# Fitting an antibody to a Spo0A homolog

Aromatic rings, lysines and a glutamate share one patch of this target, a stage 0 sporulation protein A (Spo0A) homolog from Bacillota. The chemical problem is to cover the oily surfaces without stranding nearby charges away from water or a bonding partner. All structures and effects on binding here are computed predictions, not measurements.

The target sequence: MEVIYSILFVDDEINVLNSLKRGVREESYKTFFALSGKEALEILEREEINVIITDAGMPEMNGLTLLNIVKKKYPHIVRMMLSGDSGMPQIGDSIKIGDVFKVINKPWKLEDELKVSIKEAIKYYKQQIK

The starting antibody Fv, our initial lead: VH: EVQLVESGGGLVKPGGSLKLSCAASGFTFSDFDMSWVRQTPEKRLEWVATINDDGSETYYPDSVKGRFTISRDNAKNSLYLQMSSLRSEDTAMYYCARELLLPFGSYLMDYWGQGTSVTVSS VL: EIVLTQSPALMAASPGEKVTITCSVSLSVSESLFFWYQQKSETSPKPWIYGASNRVSGVPVRFSGSGSGTSYSLTISSMEAEDAATYYCQQDQSGISTFGGGTKLEIK

Predicted structure:
């Protein structure tokens, strides 16, 4: 009866991943962490991931590139992006509805918004599987 | 196939009470938010209530708040609307609808039942 | 409360004609929270357009939606007899949902 969902966080900054790890410690889902798009894809090869959340600006493989690969290879994985750059394009400018489930801007209360968005992403995942 | 079947409508006097039911099948009921929407004799559509997937949150417009209570029993795949202090303006066809979560936090009422008729008349 | 005003309330079109139905919104709403429904006589409403411009699966390509902010439109590029129905716009800003008054579209 109890299903445990797995969330993959991707960010090239270790301090961001450590902050996320601490912030979601008490949540009911299992968490995985990657420092790059390449590492994220390696984790996806060996782990059952339901939701992927990636930073937009990463060296070598940026978040949008990563999510396009995930969309093609793992279409049921719910894709979200974190953007902390005020100059980054917003939804409707360069990111279409089918590309990601949600883009989260990094306000100073990111943790509270992030947890709500993960709950929504899990709900969306459950509605997609049949 | 997704099916939603409402029941429990009827004729009731002003100030009375009525409980509507909606039987769901063809999908995992407990994964979806659910709503009641009514259509007046003038053919206006009015949202009446929404309940989230586990039943922990409910929402109402001011017009029915305090008089109507939405509830669900996920073990029975059933949605309910308890109506009290009924008024003539509550006369309508009452539909239950499934709420499909879309990207960017919006919801689409993607499946509607056939409706059950409620008439409030002295 | 966000009020949606549809225009016209009633219209008729011959087969092949272009039809445009408008929905005016009292406050600006996000496109992602704007919807259209089709309702035929004696049946429940059906979802038709979501996110202002995206057709629900099974909706004929002759239907298109457009608009932003306070002004939205539903267009039928070439009217067919089966398109005779009442069309409702809906907004869901802030989780408080309201509907337009409907546009009854008849075939000539």
């Amino acid at each position: 009866m109890e299903v445990i969902y797995s969330i993959l966080f991707v960010d090239d900054e270790i301090n961001v991943l450590n902050s996320l790890k601490r912030g979601v410690r008490e949540e009911s889902y299992k968490t995985f962490f990657a420092l790059s798009g390449k590492e994220a894809l390696e984790i996806l090869e060996r782990e059952e991931i339901n939701v992927i959340i990636t930073d937009a600006g990463m060296p070598e493989m940026n978040g949008l590139t990563l999510l396009n690969i995930v969309k093609k290879k793992y279409p049921h994985i719910v894709r979200m992006m974190l953007s902390g750059d005020s100059g980054m394009p917003q939804i409707g400018d360069s990111i279409k509805i089918g590309d990601v489930f949600k883009v989260i801007n990094k306000p100073w209360k990111l943790e509270d918004e992030l947890k709500v968005s993960i709950k929504e992403a899990i709900k969306y995942y459950k509605q997609q599987i049949k | 196939e997704v099916q939603l079947v409402e029941s429990g409508g009827g004729l009731v006097k002003p100030g009375g009470s009525l409980k509507l039911s909606c039987a769901a099948s063809g999908f995992t009921f407990s994964d979806f938010d659910m709503s009641w929407v009514r259509q007046t004799p003038e053919k206006r559509l009015e949202w009446v209530a929404t309940i989230n997937d586990d039943g922990s949150e409910t929402y109402y417009p001011d017009s029915v708040k305090g008089r109507f209570t939405i509830s669900r029993d996920n073990a029975k795949n059933s949605l309910y609307l308890q109506m009290s202090s009924l008024r003539s303006e509550d006369t309508a066809m009452y539909y239950c609808a499934r709420e499909l979560l879309l990207p960017f936090g919006s919801y689409l009422m993607d499946y509607w039942g056939q409706g059950t008729s409620v008439t409030v008349s002295s | 409360e966000i009020v949606l005003t549809q225009s016209p309330a009633l219209m008729a079109a011959s087969p092949g004609e272009k039809v445009t139905i408008t929905c005016s919104v009292s406050l600006s709403v996000s496109e992602s929270l704007f919807f259209w429904y089709q309702q035929k006589s004696e049946t429940s409403p059906k979802p038709w357009i979501y996110g202002a411009s995206n057709r629900v699966s099974g909706v004929p390509v002759r239907f298109s939606g457009s608009g932003s902010g306070t002004s939205y439109s539903l267009t039928i590029s070439s009217m067919e007899a089966e398109d005779a129905a009442t069309y409702y716009c809906q907004q869901d800003q802030s989780g408080i949902s309201t509907f337009g008054g409907g546009t009854k579209l008849e075939i000539k």

Numbering runs sequentially along each chain and follows no antibody scheme.

## Round 1: heavy-chain p.Asp53Trp + p.Leu101Trp + p.Pro103Ile

The heavy chain receives p.Asp53Trp + p.Leu101Trp + p.Pro103Ile, and the predicted outcome is a large decline in binding. In the starting CDR-H3 loop, Leu101 nestles against target Phe101, Glu120, Lys123 and Tyr124, while Pro103 meets target Ile97, Phe101 and Tyr124. Asp53 in CDR-H2 only grazes target Lys123. The variant cannot be placed reliably, perhaps because of added bulk or a reshaped loop.

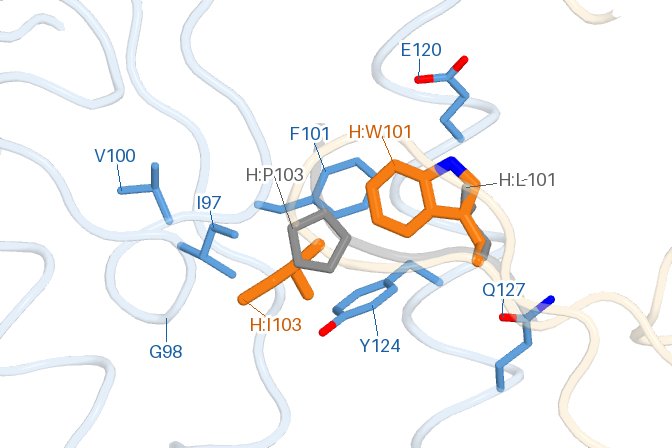
Heavy-chain p.Leu101Trp + p.Pro103Ile overlaid on the earlier pose, with old side chains gray, new ones orange, and target residues including Phe101 and Tyr124 blue. These views use one predicted model apiece and draw its polar contacts as dashes; the text follows the consensus of the predictions, so the two can differ.

## Round 2: heavy-chain p.Phe32Leu

In this binder, p.Phe32Leu sharply reduces predicted binding. Phe32 in CDR-H1 rests against target Gln127, and with leucine no convincing complex emerges. Both residues are hydrophobic, so the ring's size or flat shape probably matters.

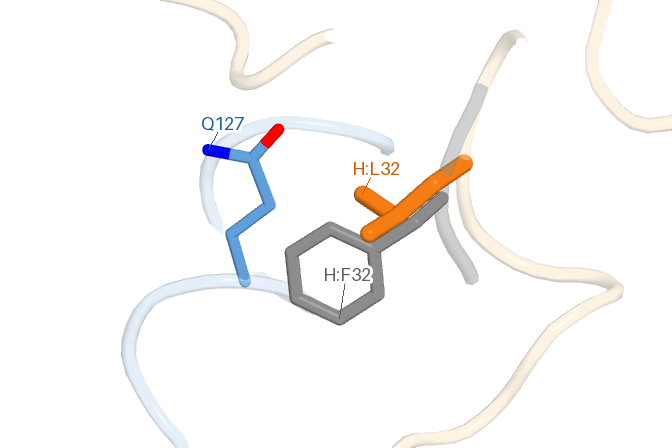
Heavy-chain p.Phe32Leu beside target Gln127.

## Round 3: heavy-chain p.Tyr107Glu

When p.Tyr107Glu enters the current lead, modelled binding declines. Tyr107 in CDR-H3 hydrogen-bonds to target Lys123. Glutamate offers a complementary charge but hardly reaches the lysine, plausibly because it is shorter. New packing between heavy-chain Asp53 and that lysine does not compensate.

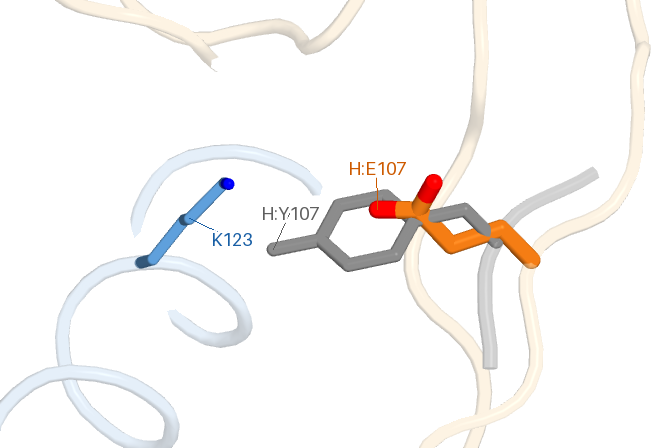
Heavy-chain p.Tyr107Glu beside target Lys123.

## Round 4: heavy-chain p.Phe32Leu + p.Asp53Thr + p.Leu101Phe

The substitutions are p.Phe32Leu + p.Asp53Thr + p.Leu101Phe, and the computed outcome is a steep decline. There is no dependable pose to inspect. Since p.Phe32Leu is damaging alone, this says little about its companions.

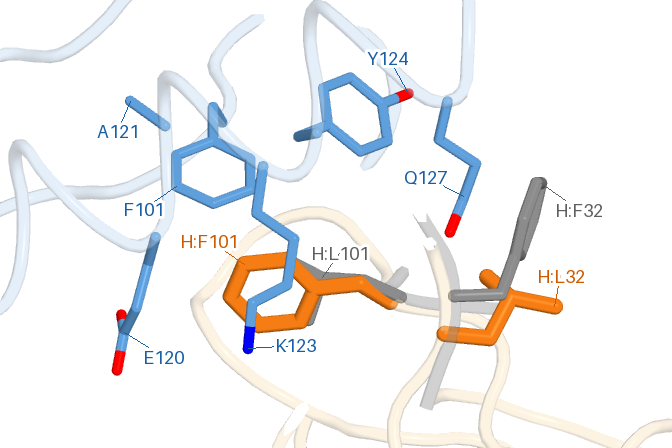
Heavy-chain p.Leu101Phe + p.Phe32Leu near target Phe101, Tyr124 and Gln127.

## Round 5: heavy-chain p.Gly105Ser

Here p.Gly105Ser boosts predicted binding and is carried forward. Glycine at this CDR-H3 position makes no lasting contact, whereas serine hydrogen-bonds to target Lys102 and Glu120. A hydroxyl can both accept and donate hydrogen bonds, which likely suits a spot between opposite charges.

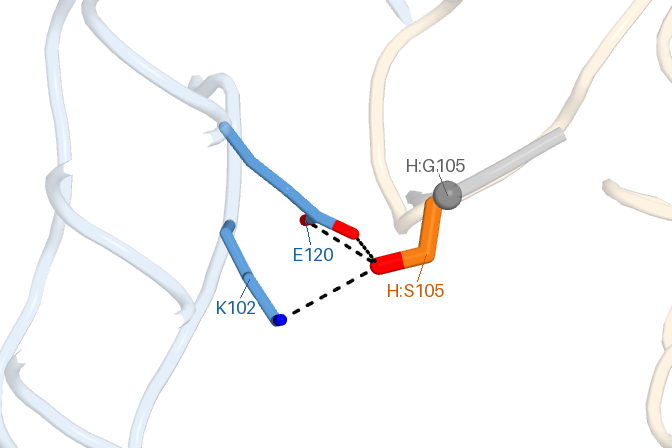
Heavy-chain p.Gly105Ser with target Lys102 and Glu120.

## Round 6: heavy-chain p.Leu100Tyr + light-chain p.Ser32Leu

When heavy-chain p.Leu100Tyr + light-chain p.Ser32Leu are introduced, predicted binding holds about steady. The CDR-H3 tyrosine leans on target Gln127 as leucine does, and the new CDR-L1 leucine reaches target Ile97. That extra hydrophobic contact brings no evident net benefit, and neither substitution is kept.

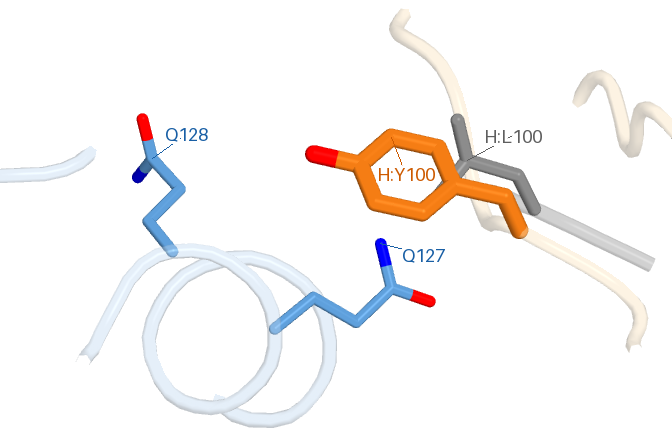
Heavy-chain p.Leu100Tyr near target Gln127 and Gln128.

## Round 7: heavy-chain p.Thr28Gln + p.Leu101Met

The current lead takes p.Thr28Gln + p.Leu101Met, and the result is a decline in modelled binding. Methionine preserves leucine's contacts, including the backbone hydrogen bond to target Gln127, while CDR-H1 position 28 loses only a faint touch on target Lys130. The contacts leave this decline unexplained.

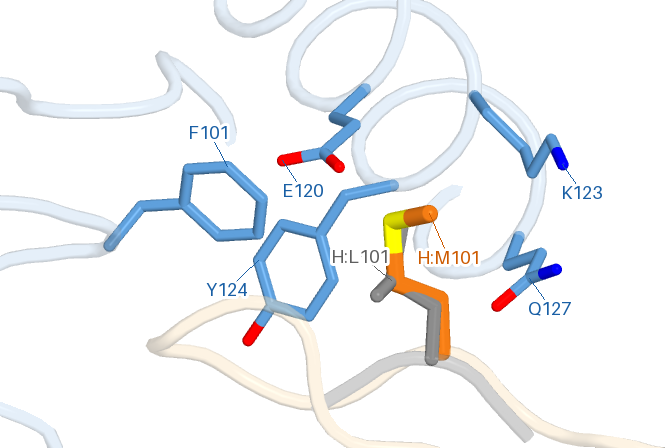
Heavy-chain p.Leu101Met among target Phe101, Glu120, Lys123 and Tyr124.

## Round 8: heavy-chain p.Asp31Glu + p.Phe32Lys + p.Ser105Pro

Together, p.Asp31Glu + p.Phe32Lys + p.Ser105Pro greatly reduce predicted binding. In CDR-H1, position 31 loses its salt bridge to target Lys126, and Lys32 replaces ring packing with a hydrogen bond to target Gln127. Proline touches target Phe101 and Lys102 but forfeits serine's hydrogen bonds. Heavy-chain Leu101 and Tyr107 also lose contacts, suggesting a wider disturbance of CDR-H3.

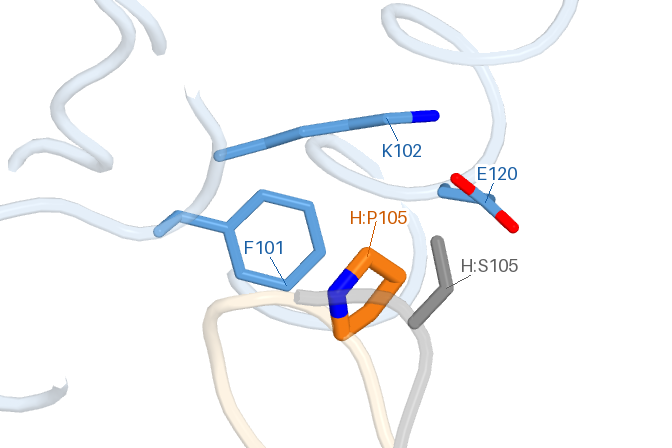
Heavy-chain p.Ser105Pro with target Phe101, Lys102 and Glu120.

## Round 9: heavy-chain p.Asp31Tyr + light-chain p.Asp92His

When heavy-chain p.Asp31Tyr + light-chain p.Asp92His enter the current lead, computed binding improves, and both stay. The tyrosine trades the salt bridge with target Lys126 for packing, keeping the backbone hydrogen bond to target Gln127. Lysine's long hydrocarbon stem can suit an aromatic ring. His92 in CDR-L3 has no persistent target contact, but an indirect contribution remains possible.

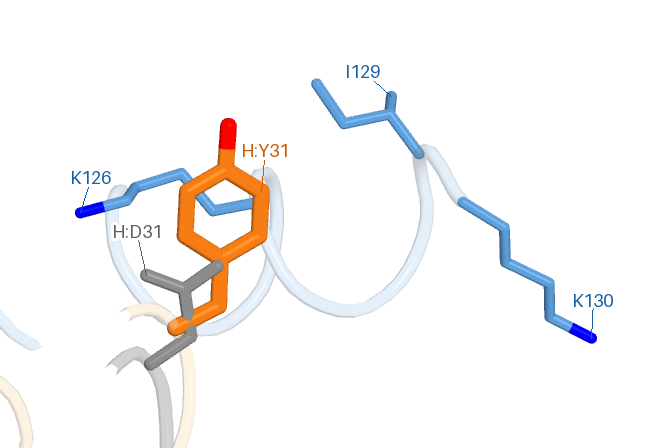
Heavy-chain p.Asp31Tyr near target Lys126, Ile129 and Lys130.

## Round 10: light-chain p.Val29Ile

The light chain receives p.Val29Ile, and the predicted outcome is essentially no change. Neither residue engages the target from this CDR-L1 position, and valine stays.

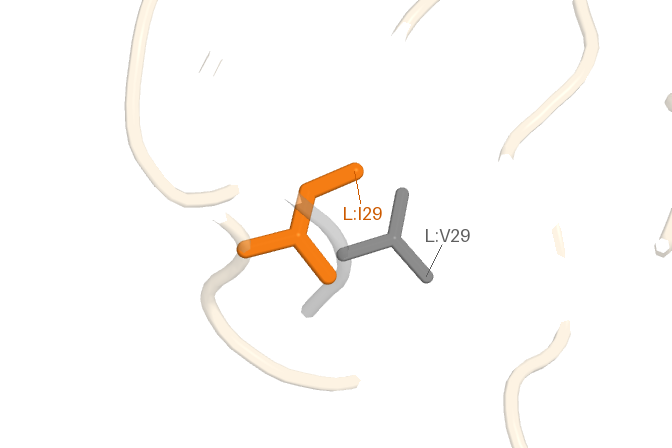
Light-chain p.Val29Ile, with no target residue close enough to draw.

## Round 11: heavy-chain p.Leu100Tyr + p.Leu101Phe + p.Pro103Leu

In this binder, p.Leu100Tyr + p.Leu101Phe + p.Pro103Leu severely weaken modelled binding. No trustworthy pose remains. Heavy-chain Tyr100 appears tolerated in round 6, so suspicion falls on replacing the leucine and proline that cover target Phe101 and Tyr124.

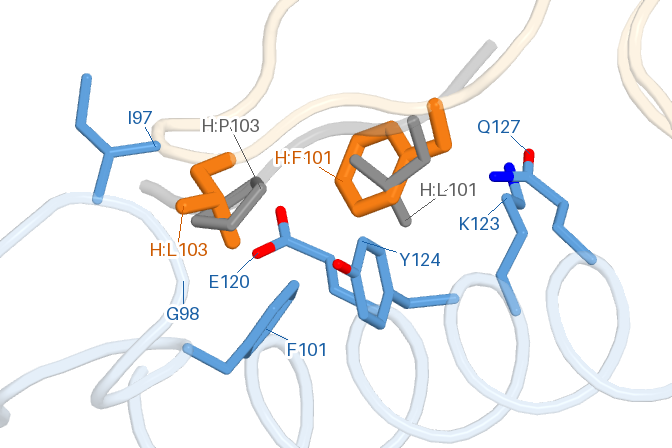
Heavy-chain p.Leu101Phe + p.Pro103Leu near target Ile97, Phe101 and Tyr124.

## Round 12: heavy-chain p.Asp53Glu + p.Leu101Asp + p.Ser105Thr

When p.Asp53Glu + p.Leu101Asp + p.Ser105Thr are introduced, predicted binding falls steeply. The arrangement of the complex becomes uncertain. In the old pose, heavy-chain Asp101 would put a negative charge against aromatic rings and target Glu120, a plausible penalty, though the other substitutions may contribute.

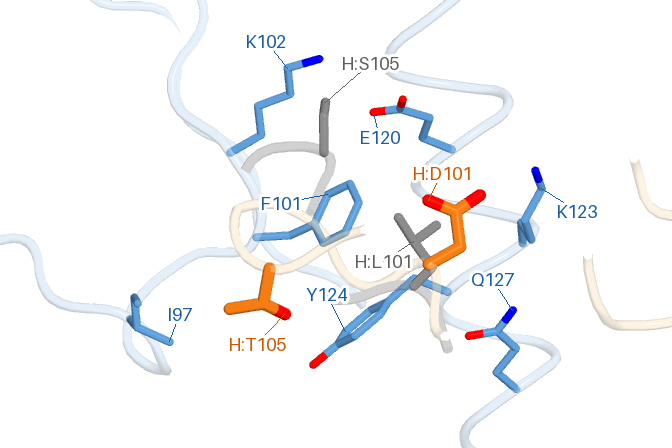
Heavy-chain p.Leu101Asp + p.Ser105Thr overlaid on the earlier pose, near target Phe101, Lys102 and Glu120.

## Round 13: light-chain p.Glu31Thr + p.Ser32Tyr

CDR-L1 takes p.Glu31Thr + p.Ser32Tyr, and the computed outcome is about the same binding. Light-chain position 31 stays out of steady contact, while the tyrosine gains packing against target Ile97. As in round 6, reaching this isoleucine seems to add little, and the current lead stands.

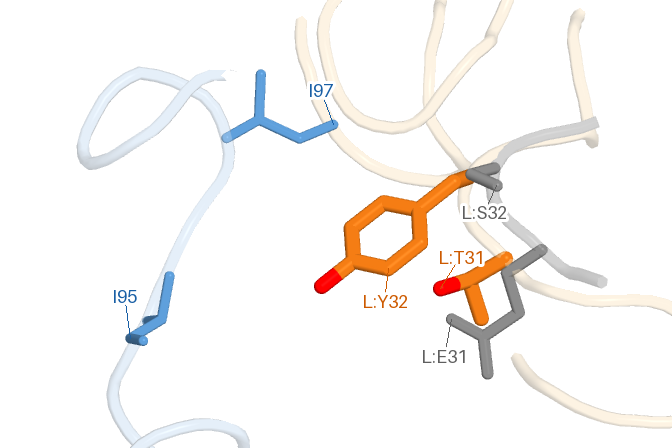
Light-chain p.Ser32Tyr + p.Glu31Thr near target Ile95 and Ile97.

## Round 14: heavy-chain p.Glu99Leu + p.Leu100Lys + p.Phe104Glu

In CDR-H3, p.Glu99Leu + p.Leu100Lys + p.Phe104Glu boost predicted binding, and all three are kept. Heavy-chain positions 99 and 100 only skim target Gln127, before and after. The new glutamate gives up phenylalanine's packing against target Ile97, Val100 and Lys102 but retains the backbone-to-backbone hydrogen bond with target Phe101.

Meanwhile, heavy-chain Tyr107 gains a hydrogen bond to target Glu120. Redistributing the loop's charges may help it settle, but no single substitution can claim the gain.

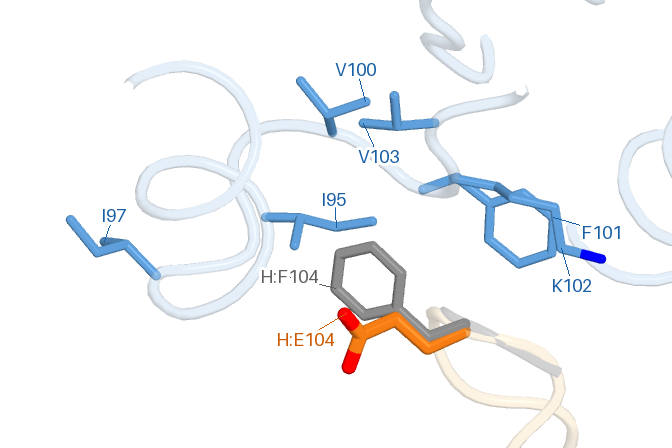
Heavy-chain p.Phe104Glu near target Ile97, Val100, Phe101 and Lys102.

## Round 15: heavy-chain p.Tyr31Asp + p.Lys100Leu + p.Glu104Phe

When p.Tyr31Asp + p.Lys100Leu + p.Glu104Phe restore three starting residues, modelled binding declines. The aspartate's salt bridge to target Lys126 and the phenylalanine's packing return, yet heavy-chain Tyr107 loses its bond to target Glu120. That bond may matter more than the recovered contacts, although this round does not isolate it.

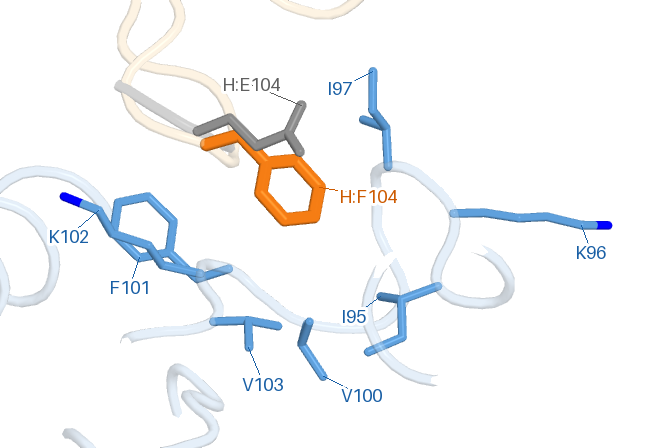
Heavy-chain p.Glu104Phe near target Ile97, Val100, Phe101 and Lys102.

## Round 16: heavy-chain p.Leu99His + p.Lys100His + p.Pro103Val

The current lead receives p.Leu99His + p.Lys100His + p.Pro103Val, and the predicted outcome is a large decline. The antibody has no well-defined placement. Of the replaced residues, only proline makes substantial contact, with target Phe101 and Tyr124. Losing its rigid ring may unsettle the loop, as might the histidines.

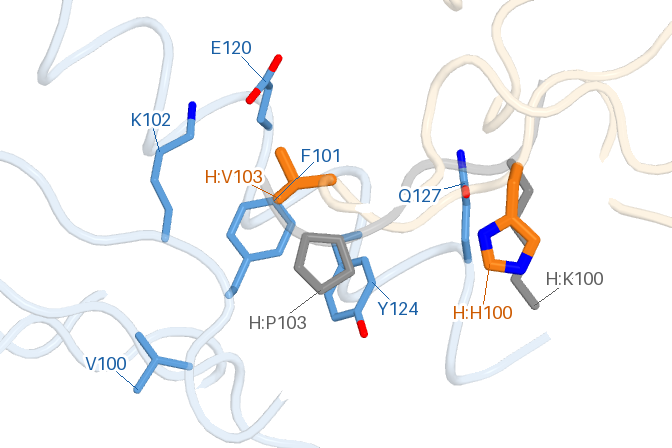
Heavy-chain p.Pro103Val + p.Lys100His overlaid on the earlier pose, near target Phe101, Tyr124 and Gln127.

## Round 17: heavy-chain p.Leu99Asn + p.Leu101Thr + p.Glu104Leu

Here p.Leu99Asn + p.Leu101Thr + p.Glu104Leu reduce computed binding. The smaller threonine adds a hydrogen bond to target Gln127 but loses packing against target Glu120 and Lys123, and heavy-chain Tyr107 loses its bonds to both. These losses probably outweigh new packing between heavy-chain Asp33 and target Lys123. Contacts at heavy-chain positions 99 and 104 are unchanged.

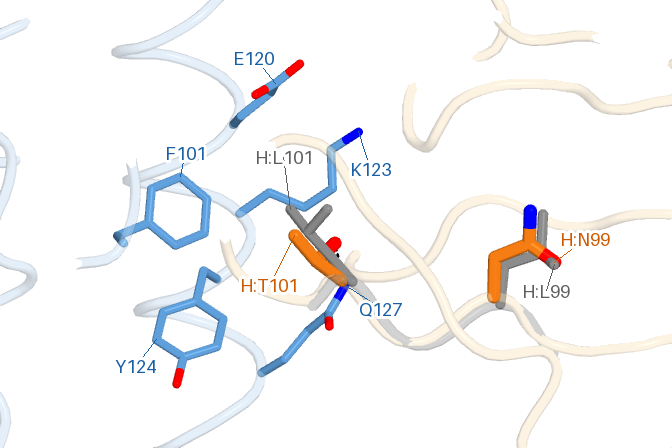
Heavy-chain p.Leu101Thr + p.Leu99Asn near target Glu120, Lys123 and Gln127.

## What this target wants

The best design comes from round 14 and is predicted to bind far better than the start, with a confidently modelled interface. It carries heavy-chain p.Asp31Tyr + p.Glu99Leu + p.Leu100Lys + p.Phe104Glu + p.Gly105Ser and light-chain p.Asp92His.

Its sequence: VH: EVQLVESGGGLVKPGGSLKLSCAASGFTFSYFDMSWVRQTPEKRLEWVATINDDGSETYYPDSVKGRFTISRDNAKNSLYLQMSSLRSEDTAMYYCARLKLLPESSYLMDYWGQGTSVTVSS VL: EIVLTQSPALMAASPGEKVTITCSVSLSVSESLFFWYQQKSETSPKPWIYGASNRVSGVPVRFSGSGSGTSYSLTISSMEAEDAATYYCQQHQSGISTFGGGTKLEIK

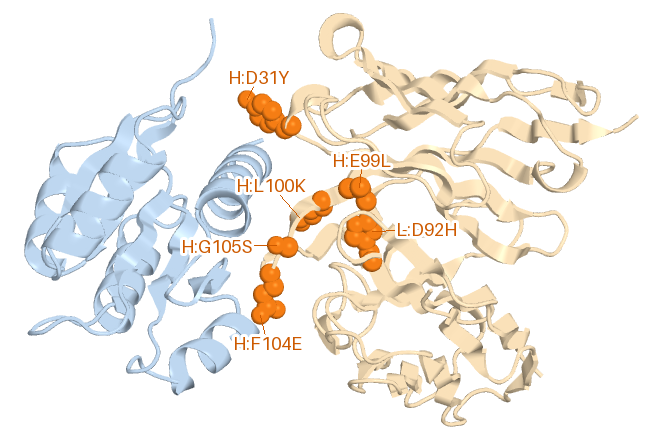
The final complex, with the target pale blue, the binder pale orange and side chains that differ from the start as orange spheres.

The predictions favor a compact hydrophobic center, with heavy-chain Leu101 and Pro103 against target Phe101 and Tyr124. Every variant replacing either fares worse, though always alongside other substitutions. They also favor aromatic heavy-chain Phe32 against target Gln127 and, less certainly, heavy-chain Tyr31 against target Lys126.

Around that center, the favored partners are polar. Heavy-chain Ser105 links target Lys102 and Glu120, heavy-chain Tyr107 links target Glu120 and Lys123, and heavy-chain Asp33, never varied, forms a salt bridge with target Lys123. Heavy-chain position 104 supplies a backbone hydrogen bond that needs no aromatic side chain.

The predictions argue against adding bulk or charge at heavy-chain position 101, removing the rings at heavy-chain positions 32 and 103, or sacrificing the hydroxyl network. Extra light-chain packing against target Ile97 shows no clear predicted reward.